The target is the regulatory protein RecX from an unclassified Candidatus Omnitrophota bacterium, possibly just one domain of it: MRGKAKEDTLQGAKDTVFRLLNLRARSESEIRDKLTHKGFSEPVIERAVQYFYDIRLINDREFAQKWISARLARPWGISRIRFELKEKGVDIAVIEEEIQKATEGYHETEAAVQLAQRQASKYKNITQEKRQQRVYGYLMRRGFSLRAVLQAIKNI

The starting design is a minibinder of 66 residues with two helices: MSESERRERRRLRRNLRRILRNLKRRLRRVIARAADNGDDDDDDEFSIMILEFAIKKLIEILKELE

A model of the two together, with the target as the first chain:
Amino acid sequence: MRGKAKEDTLQGAKDTVFRLLNLRARSESEIRDKLTHKGFSEPVIERAVQYFYDIRLINDREFAQKWISARLARPWGISRIRFELKEKGVDIAVIEEEIQKATEGYHETEAAVQLAQRQASKYKNITQEKRQQRVYGYLMRRGFSLRAVLQAIKNI
Amino acid sequence: MSESERRERRRLRRNLRRILRNLKRRLRRVIARAADNGDDDDDDEFSIMILEFAIKKLIEILKELE
């Protein structure tokens, strides 16, 4: 037993997590990492994580669902959304599952085309080549796939 | 409901209220920073959205614990 934890108890793990949440919001993975580093055993960690899910203080899947929906509506590209959720500590398997569900019937290339047309309207007095270059950079920064970006700039 | 359950519920409510106050303070700071920048920063927009979702959720949970 490695152990900085005074006692390997559910209440001790709960107190640790509440202290973390008081500082800022945490993903499940951040909570698990902290409890592991504090020396709590796997059974206690699992019970603590389940407790915080049960009272709905953590729910990475729900968070990812809402984040993805909001970002697609703006729109942002899928690659940027994936990166953002990874930075928030959401497990990659959850990210990919929720992206797949949210993009059923979603066409990233069509979203990029429509966004490109709106952006291109800002560059009326330049060559098509320069307009394409500026919109290309804009769409790439928004995280659209290269395929979607190249398709989107063809007709601007 | 047992005394142990009542004590746990009171402890939970206190913890949630503390977290809610801290989230509201953080939201105010992020909004003020975004206003100073003049335009919405993408990182500020993300922070605001996350904080608003968390605040709304905590309020709902606190209402359920009344």

The site on RecX is mostly helical. It mixes hydrophobic residues such as Phe18, Leu57, Phe63 and Trp67 with charged ones such as Glu62, Lys66, Arg71 and Arg74. Every structure and outcome here reflects a prediction of the interface, not a laboratory measurement.

## Round 1

Problem: The starting design is the first running best, and it has no reliable position on RecX from which to read contacts. What do N15H and I19M, both in its first helix, achieve?

Solution: The variant ranks about level and is set aside. Its placement is still uncertain.

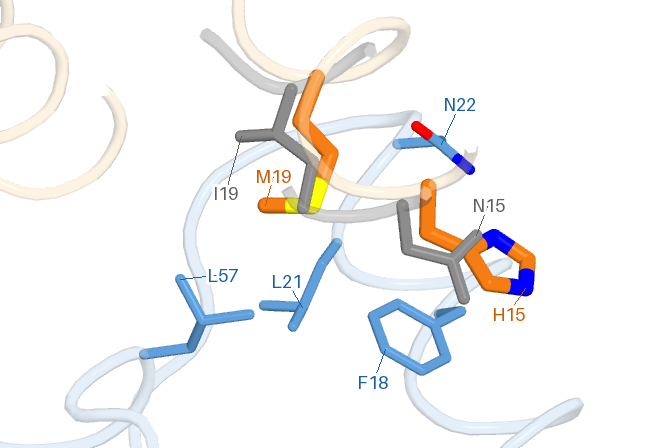
I19M and N15H are shown with old side chains in gray, new ones in orange, and target Phe18, Leu21, Asn22 and Leu57 in blue. The close-ups each come from a single predicted structure, whose polar contacts are dashed; the text follows the consensus of the predictions, so the two can differ.

## Round 2

Problem: D42K and F53K put two lysines in the second helix, at positions with no established contacts. How does the added positive charge fare?

Solution: It comes out behind in the prediction. With neither design reliably placed, contacts cannot say why.

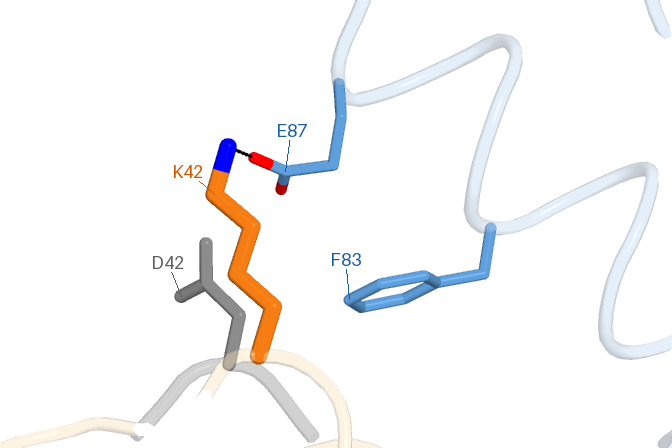
D42K appears with target Phe83 and Glu87, the old binder overlaid on the new pose.

## Round 3

Problem: What if F53K is paired with E45M, which removes a negative charge from the same helix?

Solution: This pair also ranks lower and finds no definite position. F53K is common to both losses, but is not tested alone.

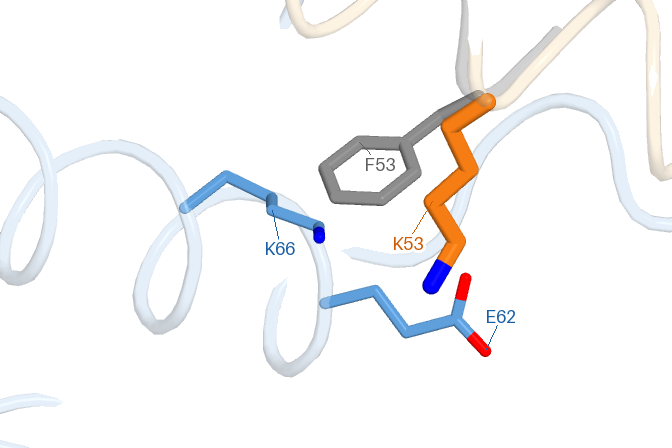
F53K is drawn with target Glu62 and Lys66, the old binder overlaid on the new pose.

## Round 4

Problem: In the second helix, E45W adds a large aromatic ring and I61V trims a hydrophobic side chain. Does the ranking move?

Solution: It stays essentially unchanged, and the placement remains unresolved. Neither mutation is kept.

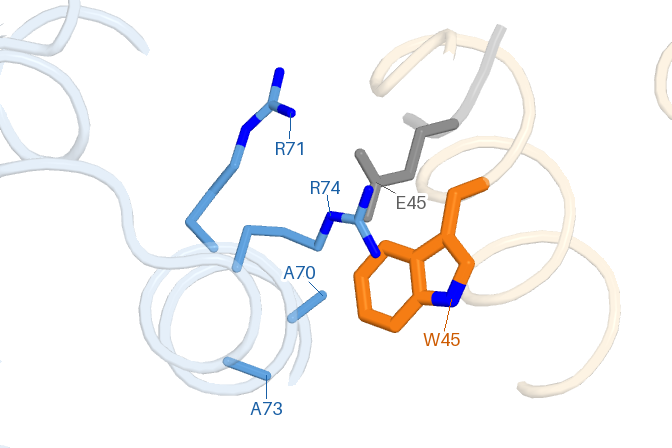
E45W is shown with target Ala70, Arg71, Ala73 and Arg74.

## Round 5

Problem: R18L and K57S remove a positive charge from each helix of the starting design. What follows?

Solution: The variant is predicted to bind more weakly. There are no dependable contacts to explain the drop.

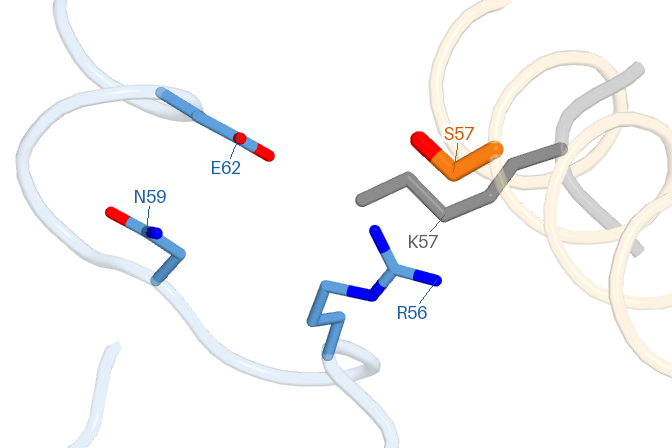
K57S appears with target Arg56, Asn59 and Glu62.

## Round 6

Problem: E8L and I61L place a leucine near each end of the binder. How does this compare with the starting design?

Solution: It ranks lower, again without a settled position. The starting design remains the running best.

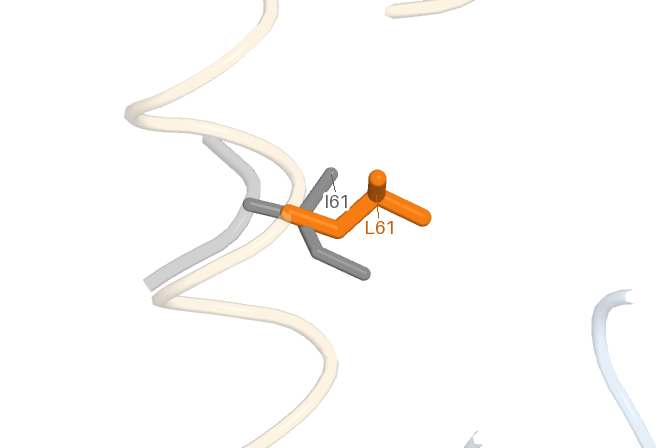
I61L is shown with the old binder overlaid on the new pose and no target residue close enough to draw.

## Round 7

Problem: N15H returns alongside I50M, which swaps a branched side chain in the second helix for a longer, flexible one. Neither old residue has known contacts. What happens?

Solution: The variant ranks far higher and becomes the running best. It now has a defined position, with His15 against target Phe18 and Met50 among target Phe63, Lys66 and Trp67. Methionine plausibly molds to this aromatic patch. N15H brings no gain when paired with I19M, but it may still contribute here.

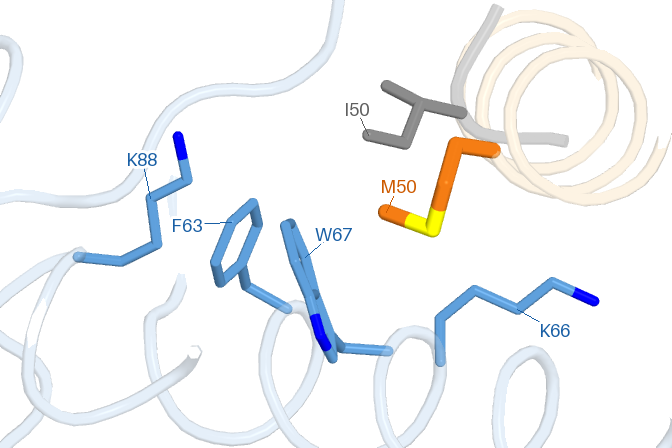
I50M is drawn with target Phe63, Lys66, Trp67 and Lys88.

## Round 8

Problem: In the second helix, binder Glu45 rests on target Arg74, and binder Phe46 on target Trp67, Ala70 and Arg71. What do E45F and F46L do?

Solution: The design is predicted to bind much more tightly, and both mutations carry forward. Phe45 covers target Ala70, Ala73 and Arg74, while Leu46 retains target Trp67 and Arg71. Nearby, binder Asp42 gains hydrogen bonds with target Trp76 and, through backbone, Arg71, which also forms a salt bridge with binder Asp43. Moving the ring to lie over small alanines may let the helix seat better, though the two mutations' effects cannot be separated.

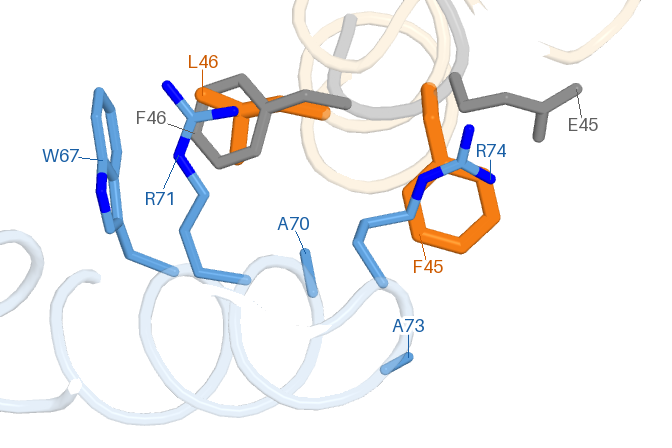
F46L and E45F appear with target Trp67, Ala70, Arg71, Ala73 and Arg74.

## Round 9

Problem: Binder Asp43 pairs with target Arg71, and binder Phe53 lies against target Ala25, Glu62, Phe63 and Lys66. How do D43Y and F53K fare?

Solution: They come out far behind in the prediction, and the binder loses its defined position. Tyrosine cannot preserve the salt bridge, and lysine lacks the ring's broad packing surface. Either could be responsible.

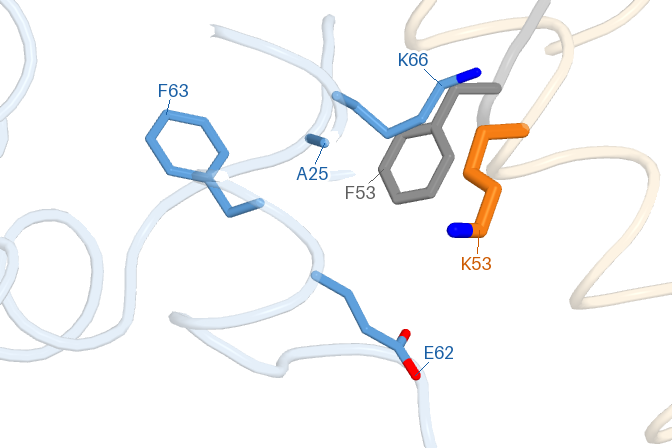
F53K is shown with target Ala25, Glu62, Phe63 and Lys66.

## Round 10

Problem: In the first helix, binder Leu16 contacts target Leu57, while binder Arg26 leans on target Leu23 and hydrogen-bonds to its backbone. What comes of L16F and R26M?

Solution: The variant ranks far lower and can no longer be placed reliably. Phenylalanine may crowd a space suited to leucine, and methionine's side chain cannot donate arginine's hydrogen bond.

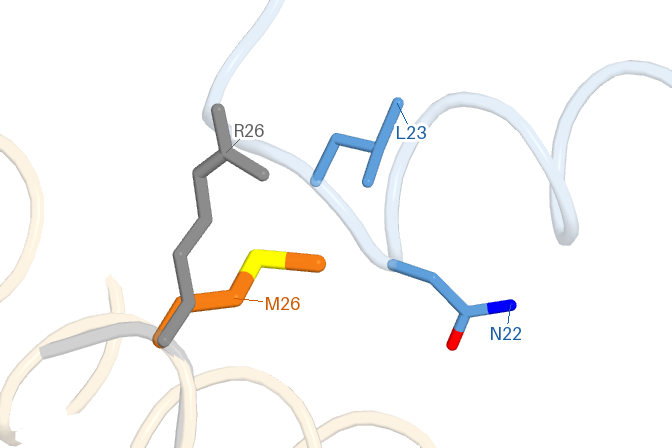
R26M appears with target Asn22 and Leu23, the variant overlaid on the earlier design's pose.

## Round 11

Problem: Binder Met49 touches target Lys66 and Ala70, and binder Met50 touches target Phe63, Lys66 and Trp67. What is the effect of M49E with the reversion M50I?

Solution: Predicted binding is weaker. Glu49 adds a salt bridge to target Lys66, but Ile50 does not reach target Phe63. Other contacts shift too, with binder Phe53 leaving target Ala25. The lost packing may outweigh the new charge pair.

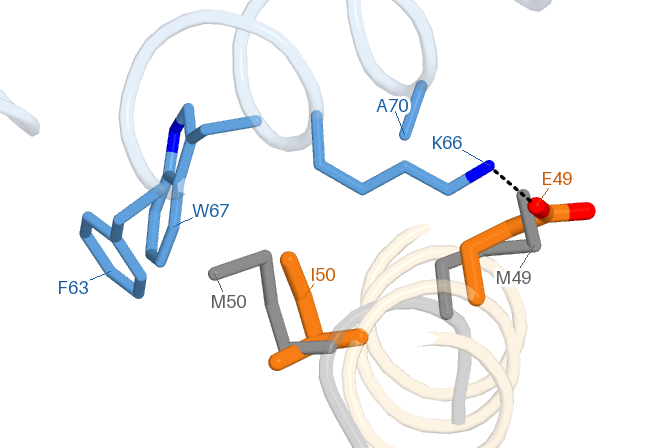
M50I and M49E are drawn with target Phe63, Lys66, Trp67 and Ala70.

## Round 12

Problem: Binder Ala34, in the first helix, has no consistent target contact, and binder Asp40, in the loop, only grazes target Arg74. What do A34F and D40E change?

Solution: The pair ranks higher and joins the running best. Phe34 and Glu40 each merely brush target Arg74, so the contacts do not explain the gain.

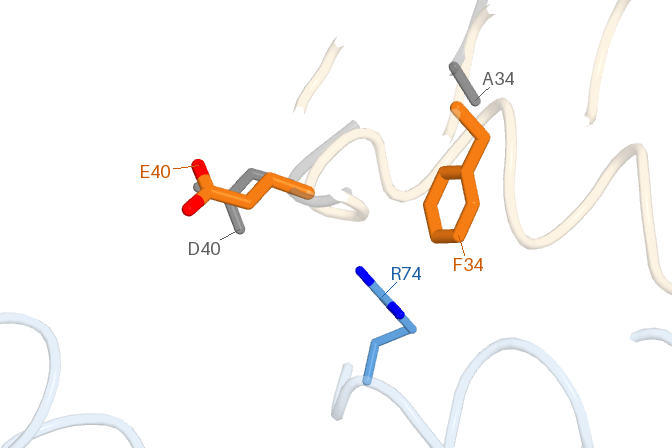
D40E and A34F are shown with target Arg74.

## Round 13

Problem: Binder Asn22 hydrogen-bonds to the target's own Asn22, and binder Leu46 sits against target Trp67 and Arg71. How do N22Q and L46Q compare?

Solution: The variant is predicted to bind far more weakly. Binder Gln22 keeps its contact but loses the hydrogen bond. Gln46 keeps both neighbors and adds a hydrogen bond to the backbone of target Trp67. Burying an amide means stripping away its water, a cost that this bond may not repay, although the loss at position 22 could matter too.

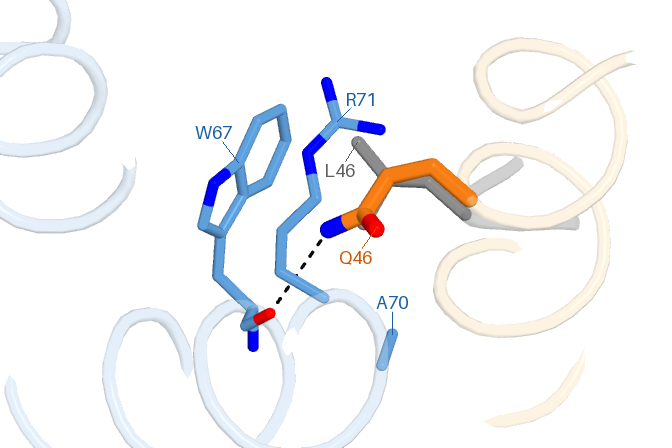
L46Q appears with target Trp67, Ala70 and Arg71.

## Round 14

Problem: Binder Arg18 skims target Asn22, while binder Met49 lies across target Lys66 and Ala70. Where do R18L and M49W leave the design?

Solution: It falls behind in the prediction. Leu18 remains marginal, and Trp49 touches target Ser69 and Ala70 but leaves Lys66. A rigid ring may follow that lysine's side chain less well than methionine does.

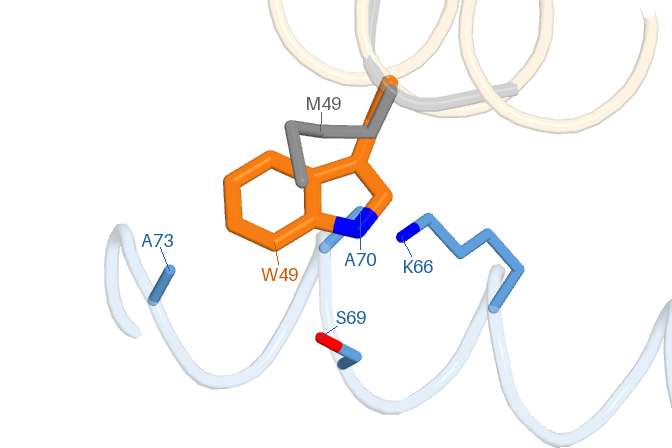
M49W is drawn with target Lys66, Ser69, Ala70 and Ala73.

## Round 15

Problem: In the running best, Arg26 now scarcely reaches target Leu23. Binder Asp42 forms salt bridges with target Arg74 and Arg142, besides its hydrogen bonds with Arg71 and Trp76. What do R26M and D42I do?

Solution: The design ranks much lower. Met26 settles against target Leu23, but Ile42 makes no lasting contact, and packing on target Phe18 and Ala25 is reduced. The likeliest cause is removing an acid from a cluster of positive charges.

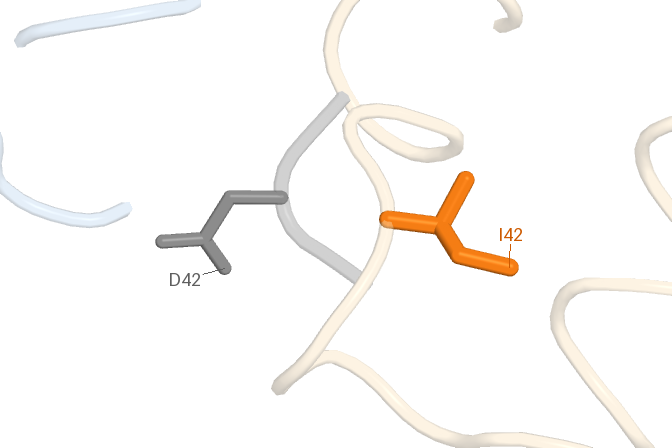
D42I is shown with the old binder overlaid on the new pose and no target residue near enough to draw.

## Round 16

Problem: Binder Arg26 is at the edge of target Leu23, and binder Met50 meets target Phe63, Lys66 and Trp67. What if R26Y and M50W make both aromatic?

Solution: Predicted binding is far weaker, and the binder's placement becomes uncertain. Tryptophan may be too bulky for methionine's space, though tyrosine could share the blame.

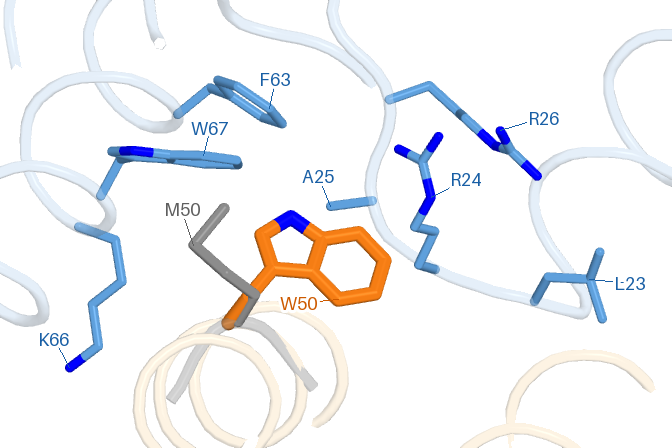
M50W appears with target residues including Ala25, Phe63, Lys66 and Trp67, the variant overlaid on the earlier design's pose.

## Round 17

Problem: Binder Glu8 forms a salt bridge with target Lys14, and binder Asn22 a hydrogen bond with target Asn22. How do E8D and N22I fare?

Solution: They rank lower. Asp8 keeps the charge but loses steady contact, probably because it is shorter. Ile22 touches target Asn22 without a hydrogen bond, as glutamine does in round 13.

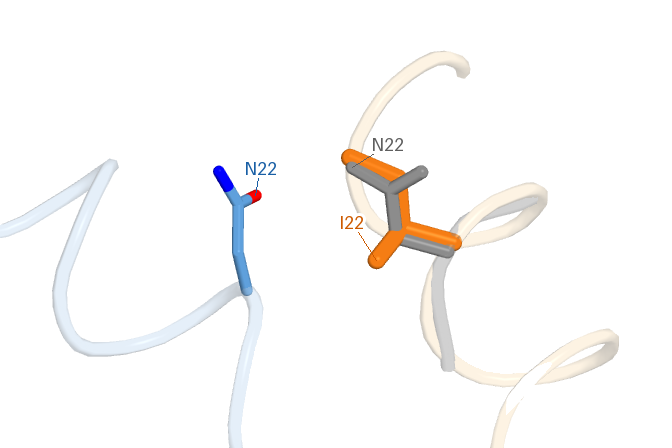
N22I is shown with target Asn22.

## Round 18

Problem: Binder Arg26 and Glu40 lightly touch target Leu23 and Arg74, respectively. What results from R26Q and E40I?

Solution: The variant comes out behind in the prediction. Gln26 hydrogen-bonds to the backbone of target Asn22 and Leu23. Ile40 gains a backbone hydrogen bond with target Arg74, while binder Asp39 loses its own. These contacts do not clearly explain the drop, though losing negative charge near an arginine may contribute.

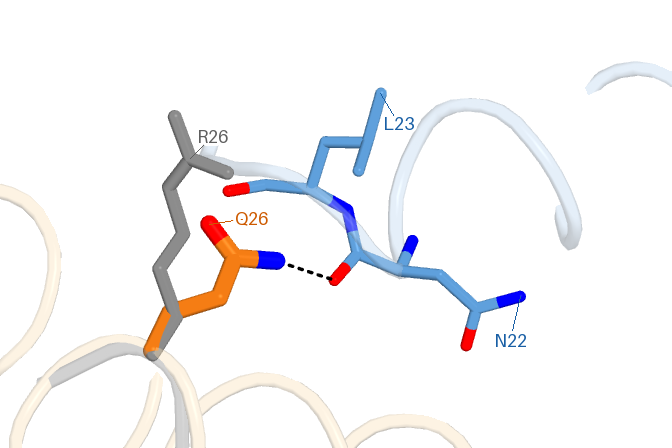
R26Q is drawn with target Asn22 and Leu23.

## What the predictions favor

The overall best is the design from round 12, which carries N15H, A34F, D40E, E45F, F46L and I50M. It ranks far higher than the start and has a confidently predicted interface.

Its sequence is: MSESERRERRRLRRHLRRILRNLKRRLRRVIARFADNGDEDDDDFLSIMMLEFAIKKLIEILKELE

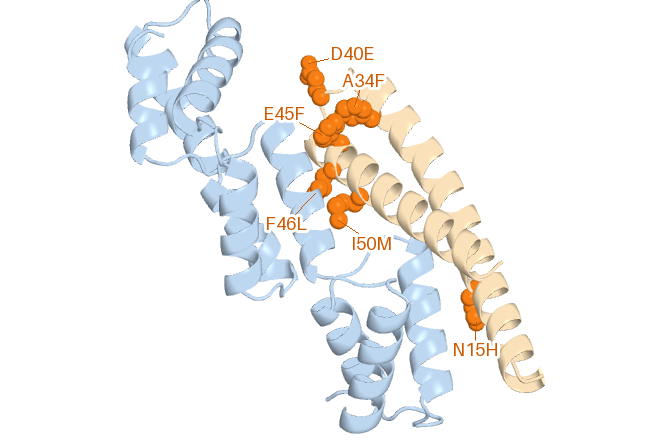
The final complex shows the target in pale blue and the binder in pale orange, with side chains that differ from the start as orange spheres.

Because mutations come in pairs, the preferences of single positions are inferences. On the binder's second helix, the predictions favor a hydrophobic face of well-matched sizes: Phe45 over target Ala70 and Ala73, Leu46 against target Trp67, flexible Met49 and Met50 around target Lys66, and Phe53 beside target Ala25.

Around the binder's loop, they favor acids facing the target's arginines, chiefly Asp42 with target Arg74 and Arg142, and Asp43 with target Arg71. Binder Phe34 and Glu40 are favored together, for unclear reasons.

On the first helix, His15 and Ile19 cover target Phe18, and Leu16 meets target Leu57. Polar side chains here seem to need a particular length, with Glu8 reaching target Lys14 and Asn22 bonding to target Asn22.

The predictions argue against lysine at binder position 53, tryptophan at 49 or 50, glutamine at 46, and removing the acids at 42 and 43. Every variant that replaces binder Arg26 also ranks lower. They favor keeping the fitted packing and existing charge pairs over trading them for an extra hydrogen bond or salt bridge.